Client: What surface does the binder cover on this cytochrome c from Bryobacterales?

Consultant: A mostly helical face, where methionines and small residues lie among lysines and an arginine. Every structure and binding effect we discuss is computed, with nothing measured.

Client: The target sequence is MLKSIRYALLAAAVVAGVSFASEEPSPEHVKVMKDLGAQMGQLRKNVDVEKNALAMAESMKEVGRLWKDRKSDVGMKTCKESRDGALAVAKAAKADDKAGIAAGMKMIGAGCKGCHDVHREKVGENQYKIK

The starting minibinder, 63 residues long, is SDEEEEITFEELPEPVQEAVREEIENPEDYKYFRFDDLYFAEDEDGNLYMYDEDGDQLFGFQA

The two are predicted to dock like this:
């Protein structure tokens, strides 16, 4: 009873306390990042590469809107870079161009890293916030 | 061969090995893959981490 309340308060306090210089990503932001992770997993497994790459491009449009709402030029720019990478993968997959698929995945990763270096803060094991 | 190659932890670049040890408590419970100069760690639940060759995590998502 009281222990359960204490756990909930500690969890909330940890989340709230870590948000001073950063903030919780919205559930919408978390979901789209998980979708991107799943889609990237399909790309590396060579499963429906064109379809999954196009889905990634659509997910990147949503991420771009999220950063536009936060007025982050870096977030919007790096998201566009990743989206261009995803579109390059889709084009390469359509052309059966395996070298192009690899190059496109590197472009996706470069954009993701650029945004994450600026905006993502690790606050615990597998826990991240927006900074 | 195909676009990805399953590799061992020891075949990861040293900076990636360090990043994995920092992020993952039980590296032996993960499978590792190389795709060009990108490196992946997949856990038992299918969660995926992606690193560049310098050990910077480009993707990471929670189940």
């Amino acid at each position: 009873m009281l222990k359960s309340i204490r756990y909930a308060l500690l969890a909330a306090a940890v989340v709230a306390g870590v948000s001073f210089a950063s903030e919780e990503p919205s559930p919408e932001h978390v979901k789209v990042m998980k979708d991107l992770g799943a889609q990237m997993g399909q790309l590396r497994k060579n499963v429906d590469v064109e379809k999954n790459a196009l889905a990634m491009a659509e997910s990147m449009k949503e991420v771009g809107r999220l950063w536009k709402d936060r007025k982050s030029d870096v977030g919007m720019k790096t998201c566009k870079e990743s989206r261009d990478g995803a579109l390059a993968v889709a084009k390469a997959a359509k052309a059966d161009d395996k070298a192009g698929i690899a190059a496109g995945m590197k472009m996706i990763g470069a954009g993701c890293k650029g945004c994450h270096d600026v905006h993502r803060e690790k606050v615990g094991e597998n826990q991240y916030k927006i900074k | 061969s195909d676009e990805e190659e399953e590799i061992t932890f020891e075949e990861l670049p040293e900076p990636v090995q360090e990043a994995v040890r920092e992020e993952i408590e039980n590296p032996e419970d993960y499978k590792y893959f190389r795709f060009d100069d990108l490196y992946f760690a997949e856990d038992e639940d299918g969660n995926l981490y992606m690193y560049d060759e310098d050990g910077d995590q480009l993707f990471g998502f929670q189940a």

What does p.Gln62Lys do to the binder?

Consultant: The starting design has no reliable placement on the target, so Gln62 has no known partner. The swap is predicted to leave binding about the same, and the placement stays uncertain. The start remains the incumbent, the best design so far, on which each variant is built.

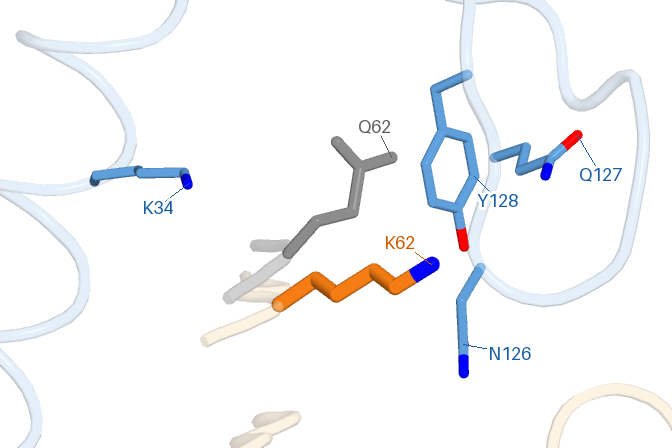
The p.Gln62Lys swap with target Lys34, Asn126 and Tyr128; in close-ups the old side chain is gray, the new one orange and target residues blue. The close-ups each come from a single predicted structure, whose polar contacts are dashed; some don't hold up in repeat predictions, and the text doesn't count them.

Client: And p.Leu38Met + p.Glu42Asp, in the second strand?

Consultant: Neither old residue has assignable contacts. Predicted binding hardly moves, and these conservative swaps leave the pose unresolved.

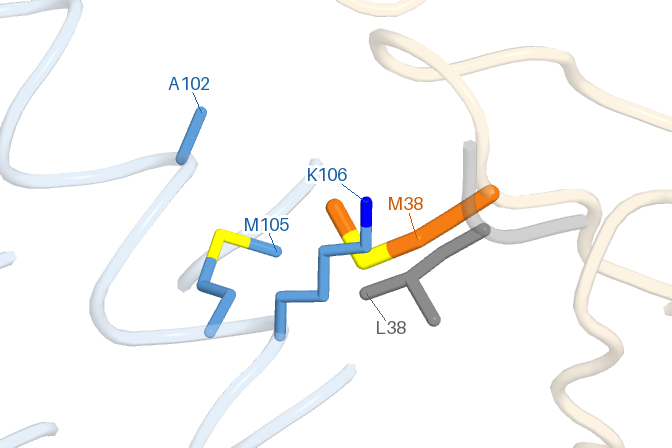
The p.Leu38Met swap with target Ala102, Met105 and Lys106.

Client: What about p.Leu38Ile + p.Leu58Met?

Consultant: These strand leucines have no established partners. Trading them for other hydrophobic residues is predicted to make little difference, and no trustworthy pose emerges.

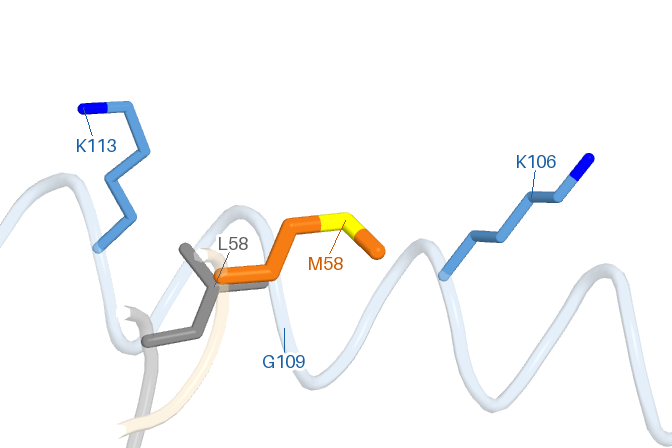
The p.Leu58Met swap with target Lys106, Gly109 and Lys113.

Client: Next is p.Glu23Gln + p.Glu42Asp.

Consultant: Glu23 is in the binder's helix and, like Glu42, cannot be placed against the target. Removing one acid and shortening the other leaves predicted binding level and the docking undefined.

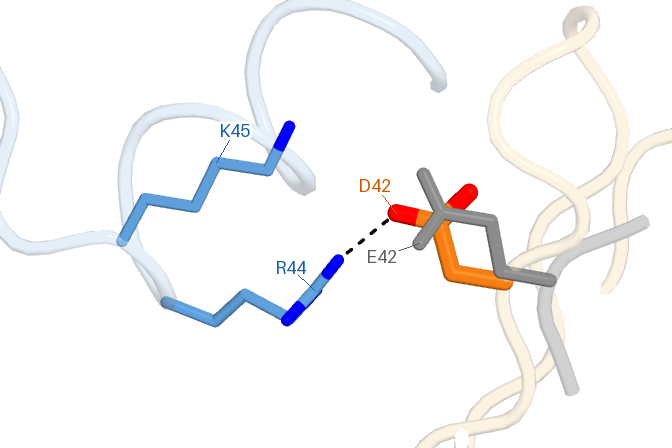
The p.Glu42Asp swap with target Arg44 and Lys45.

Client: How does p.Leu38Met + p.Phe40Gln fare?

Consultant: Both are second-strand residues with unknown contacts. The pair is predicted to diminish binding, still without a dependable pose. Met38 was tolerated earlier with a different companion, so I suspect the lost aromatic ring, though that swap is not isolated.

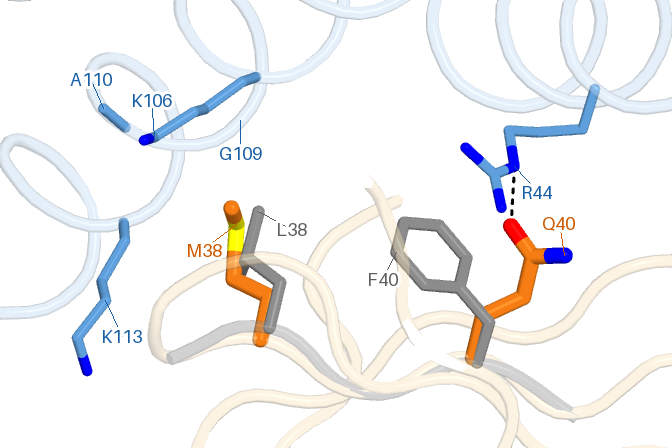
The p.Leu38Met + p.Phe40Gln swaps with target Arg44, Lys106 and Lys113, the old binder laid onto the new pose.

Client: And p.Glu23Lys + p.Phe61His?

Consultant: Neither Glu23 nor Phe61, in the fourth strand, has a defined partner. No real change in binding is predicted, and the position stays unsettled. The start is still the incumbent.

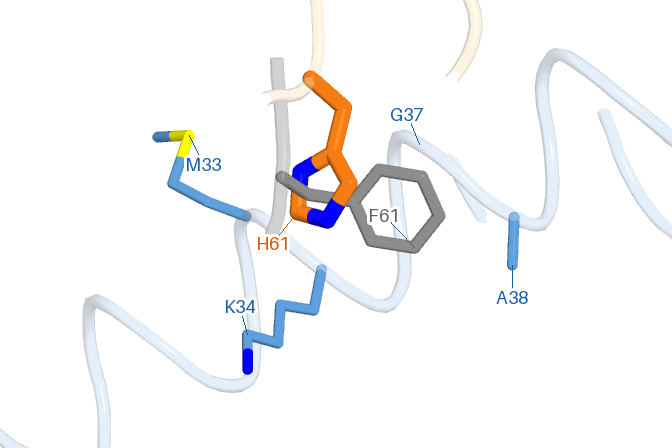
The p.Phe61His swap with target Met33, Lys34 and Gly37.

Client: What happens with p.Glu4Gly?

Consultant: Glu4 sits in the acidic N-terminal loop, with no contacts to go on. The swap is predicted to boost binding and becomes the incumbent. A credible pose now appears, with Gly4 just grazing target Arg44. That hardly explains the gain; perhaps a more flexible, less charged tail lets the binder settle.

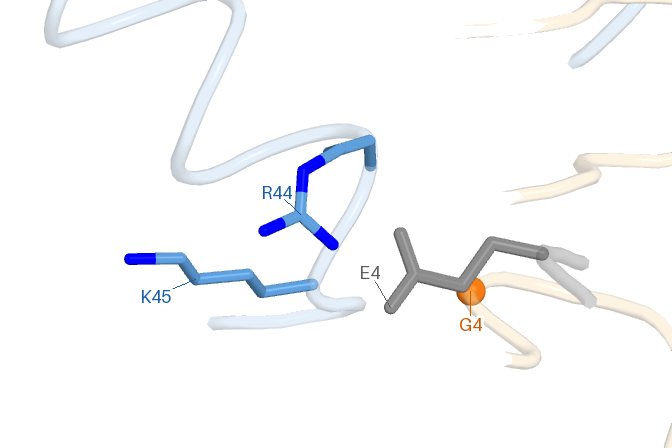
The p.Glu4Gly swap with target Arg44 and Lys45.

Client: Then p.Ser1Ala, at the tip of that tail?

Consultant: Ser1 makes no lasting contact. Binding is predicted to stay much the same, so the incumbent stands. Ala1 finds no partner either. Binder Tyr49 loses its hydrogen bond to target Asn126, which suggests that bond matters little.

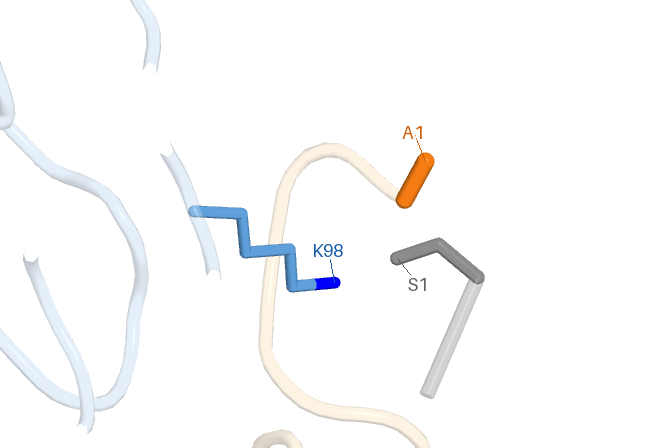
The p.Ser1Ala swap with target Lys98.

Client: What of p.Tyr49Asn + p.Gln57Asp?

Consultant: In the incumbent, Tyr49 of the third strand has that bond to Asn126, while loop residue Gln57 brushes target Lys113 and Arg120. This variant is predicted to diminish binding, and the pose becomes unreliable. Since the bond seemed dispensable, the cause may be the lost ring or the new acid.

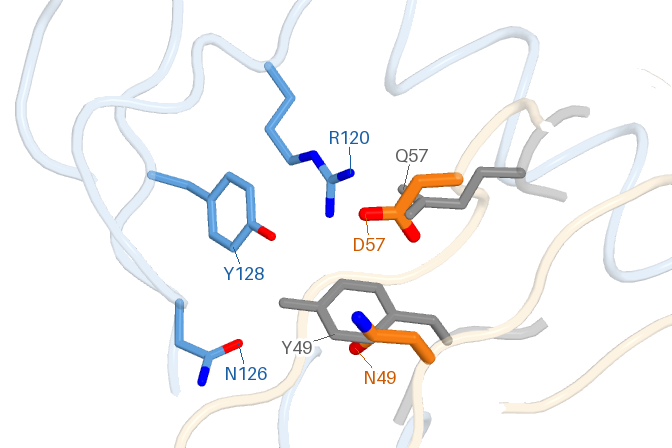
The p.Tyr49Asn + p.Gln57Asp swaps with target Arg120, Asn126 and Tyr128.

Client: And the loop swaps p.Glu3Tyr + p.Asp37Trp?

Consultant: Glu3 lightly touches target Arg44 and Lys98, and Asp37 forms a salt bridge with target Lys106. Together the swaps are predicted to diminish binding. No clear pose survives, plausibly because neutral rings cannot replace acids facing positive charges.

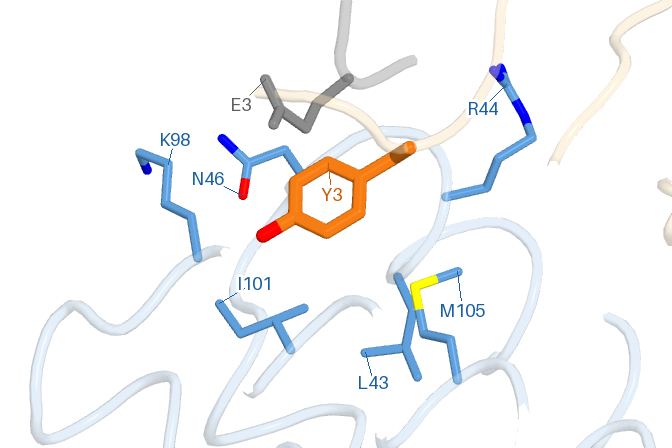
The p.Glu3Tyr swap with target Arg44, Lys98 and Ile101.

Client: How about p.Phe35Trp + p.Gln62Lys?

Consultant: Phe35, in the first strand, rests on target Arg44, Ile101, Ala102 and Met105; Gln62 lies against target Tyr128. The combination is predicted to boost binding, and both swaps are carried forward. Trp35 packs against Arg44, Asn46, Ile101 and Met105 and hydrogen-bonds to the Arg44 backbone, using a ring NH that phenylalanine lacks.

That is an appealing explanation, but Lys62 also shifts onto target Asn126, and its earlier neutral result came without a pose. Elsewhere, binder Glu42 gains a salt bridge to target Lys45, and the Tyr49 bond disappears.

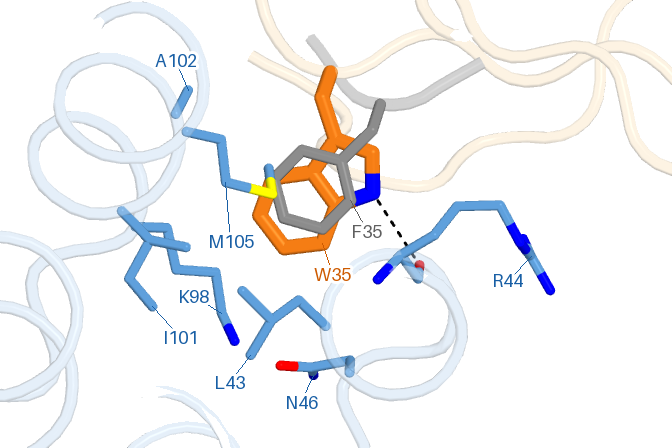
The p.Phe35Trp swap with target Arg44, Asn46, Ile101 and Met105.

Client: What does p.Glu25Asn + p.Phe61Ser do?

Consultant: Loop residue Glu25 sits near a like charge, target Glu125, and Phe61 covers target Lys34 and Gly37. The pair is predicted to diminish binding. Asn25 has no steady partner, Ser61 only skims target Met33 and Gly37, and the Glu42 bridge to Lys45 goes. Lost packing probably outweighs any relief from repulsion.

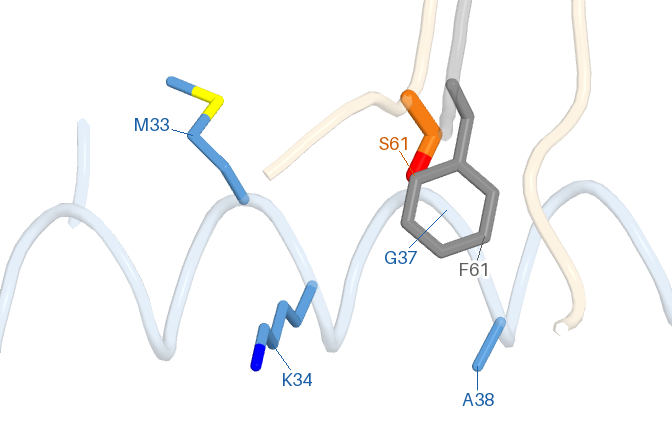
The p.Phe61Ser swap with target Met33, Lys34 and Gly37.

Client: And p.Leu48Gln + p.Asp56Gln?

Consultant: Leu48, in the third strand, leans on target Met40, while loop residue Asp56 barely reaches target Lys113. These swaps are predicted to diminish binding sharply, leaving no dependable pose. A polar amide likely suits the methionine poorly, though the missing acid may contribute.

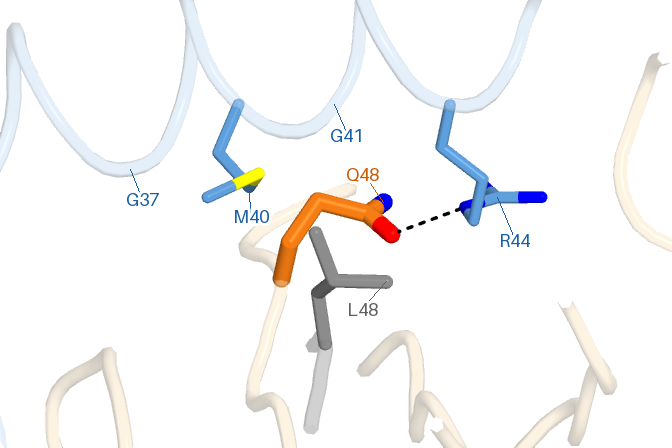
The p.Leu48Gln swap with target Gly37, Met40 and Arg44.

Client: What about p.Trp35Met + p.Phe40Gln?

Consultant: Trp35 has the packing and backbone bond I described, and Phe40 presses on target Met40, Arg44 and Met105. Replacing both is predicted to diminish binding greatly, and the pose is lost. The rings probably cover the methionines and the arginine's long stem in a way flexible chains cannot, but their shares are inseparable here.

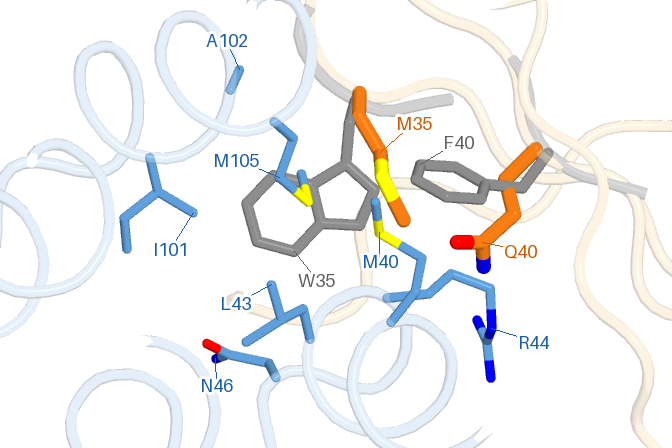
The p.Trp35Met + p.Phe40Gln swaps with target Met40, Arg44 and Met105, the variant laid onto the earlier design's pose.

Client: Next, p.Asp36Gly + p.Leu38Ile.

Consultant: Loop residue Asp36 grazes target Ala102, and Leu38 packs against target Ala102, Met105 and Lys106. This variant is predicted to boost binding substantially and takes over as incumbent. Gly36 still grazes Ala102 and Ile38 keeps Met105 and Lys106, so the contacts don't explain the gain. Glycine may ease the turn, and isoleucine, being beta-branched, may steady the strand.

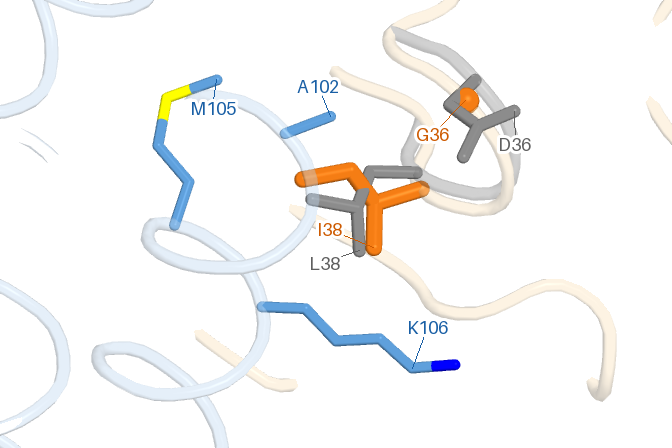
The p.Asp36Gly + p.Leu38Ile swaps with target Ala102, Met105 and Lys106.

Client: And p.Glu3Leu + p.Asp37Ser?

Consultant: Glu3 now lies against target Lys98 and Ala99, and Asp37 both packs and forms a salt bridge with Lys106. The swaps are predicted to diminish binding severely, with no reliable pose. Two quite different replacements of this acidic pair have now cost predicted binding, suggesting that at least one charge matters.

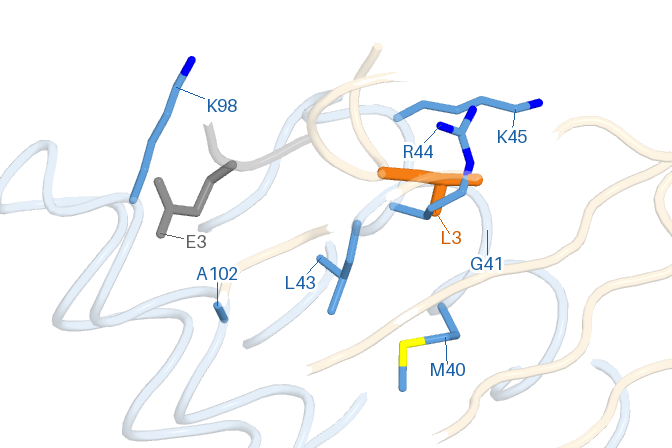
The p.Glu3Leu swap with target Arg44, Lys98 and Ala102, the variant laid onto the earlier design's pose.

Client: How does p.Gly36Ser + p.Leu48Val compare?

Consultant: Gly36 has its faint touch on Ala102, and Leu48 sits on Met40. The variant is predicted to diminish binding. Ser36 keeps that touch, Val48 meets target Met40, Gly41 and Arg44, and binder Glu53 gains a bridge to Lys106. However, Glu42 lets go of Arg44 and Lys45, and Phe61 leaves Lys34. A shorter side chain or stiffer turn may shift the sheet.

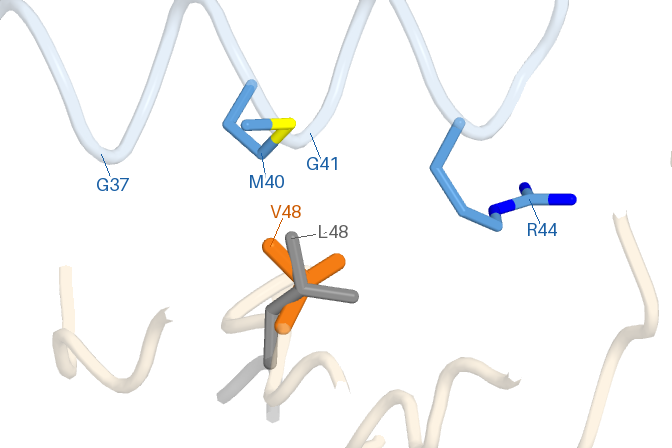
The p.Leu48Val swap with target Met40, Gly41 and Arg44.

Client: What about p.Asp43Asn + p.Ala63Gln?

Consultant: Neither Asp43, in the second strand, nor the C-terminal Ala63 holds a steady target contact. The pair is predicted to boost binding, making it the new incumbent. The new residues have no steady partners either, so contacts offer no explanation.

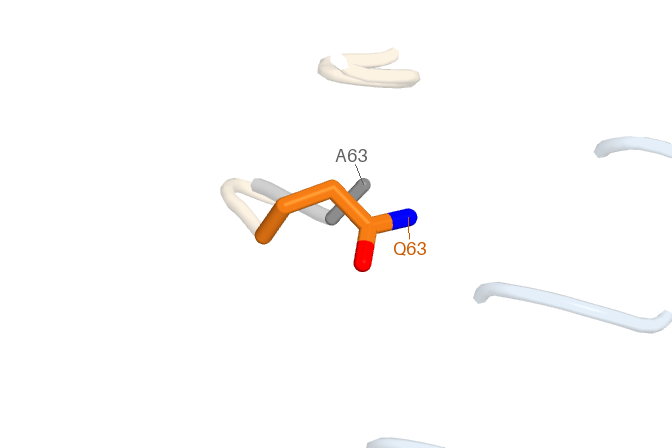
The p.Ala63Gln swap, with no target residue close enough to be drawn.

Client: And p.Leu58Ala?

Consultant: Leu58, in the fourth strand, lies over target Gly109. Trimming it is predicted to diminish binding, although Ala58 still meets Gly109 and binder Glu53 gains a bridge to Lys106. Glycine leaves an open patch on a helix, which leucine probably fills better.

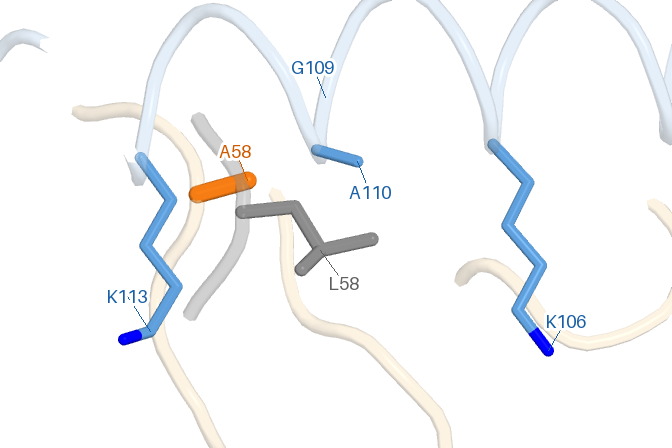
The p.Leu58Ala swap with target Lys106, Gly109 and Lys113.

Client: Which design is best overall?

Consultant: The incumbent, carrying p.Glu4Gly + p.Phe35Trp + p.Asp36Gly + p.Leu38Ile + p.Asp43Asn + p.Gln62Lys + p.Ala63Gln. It is predicted to bind far better than the start, with a confidently modelled interface.

Its sequence is SDEGEEITFEELPEPVQEAVREEIENPEDYKYFRWGDIYFAENEDGNLYMYDEDGDQLFGFKQ

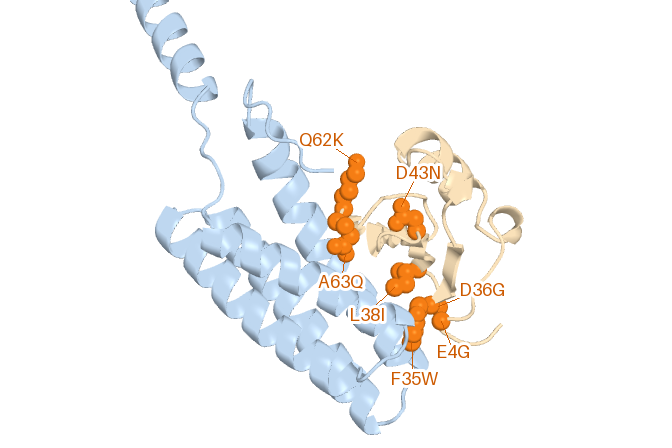
The whole final complex, with the target pale blue, the binder pale orange and side chains that differ from the start as orange spheres.

Client: So what does this target want from a binder?

Consultant: The predictions favor a hydrophobic sheet face over target Met40, Met105 and the stem of Arg44. Binder Trp35 and Phe40 supply aromatic rings there, with tryptophan also bonding to the Arg44 backbone, supported by Phe33, Ile38, Leu48 and Met50. Bulky binder residues cover the target's glycines: Leu58 over Gly109, and Phe59 and Phe61 over Gly37.

Around the rim, they favor acids facing the target's positive charges: binder Asp37 with Lys106, Glu42 with Arg44 and Lys45, Glu3 near Lys98 and Asp56 near Lys113. Acids are not needed everywhere, since the best design has glycine at binder positions 4 and 36.

They disfavor small or polar replacements on the hydrophobic face and removing Glu3 and Asp37 together, and an extra salt bridge does not appear to make up for lost packing. Most of this rests on paired swaps, so each position's share remains uncertain.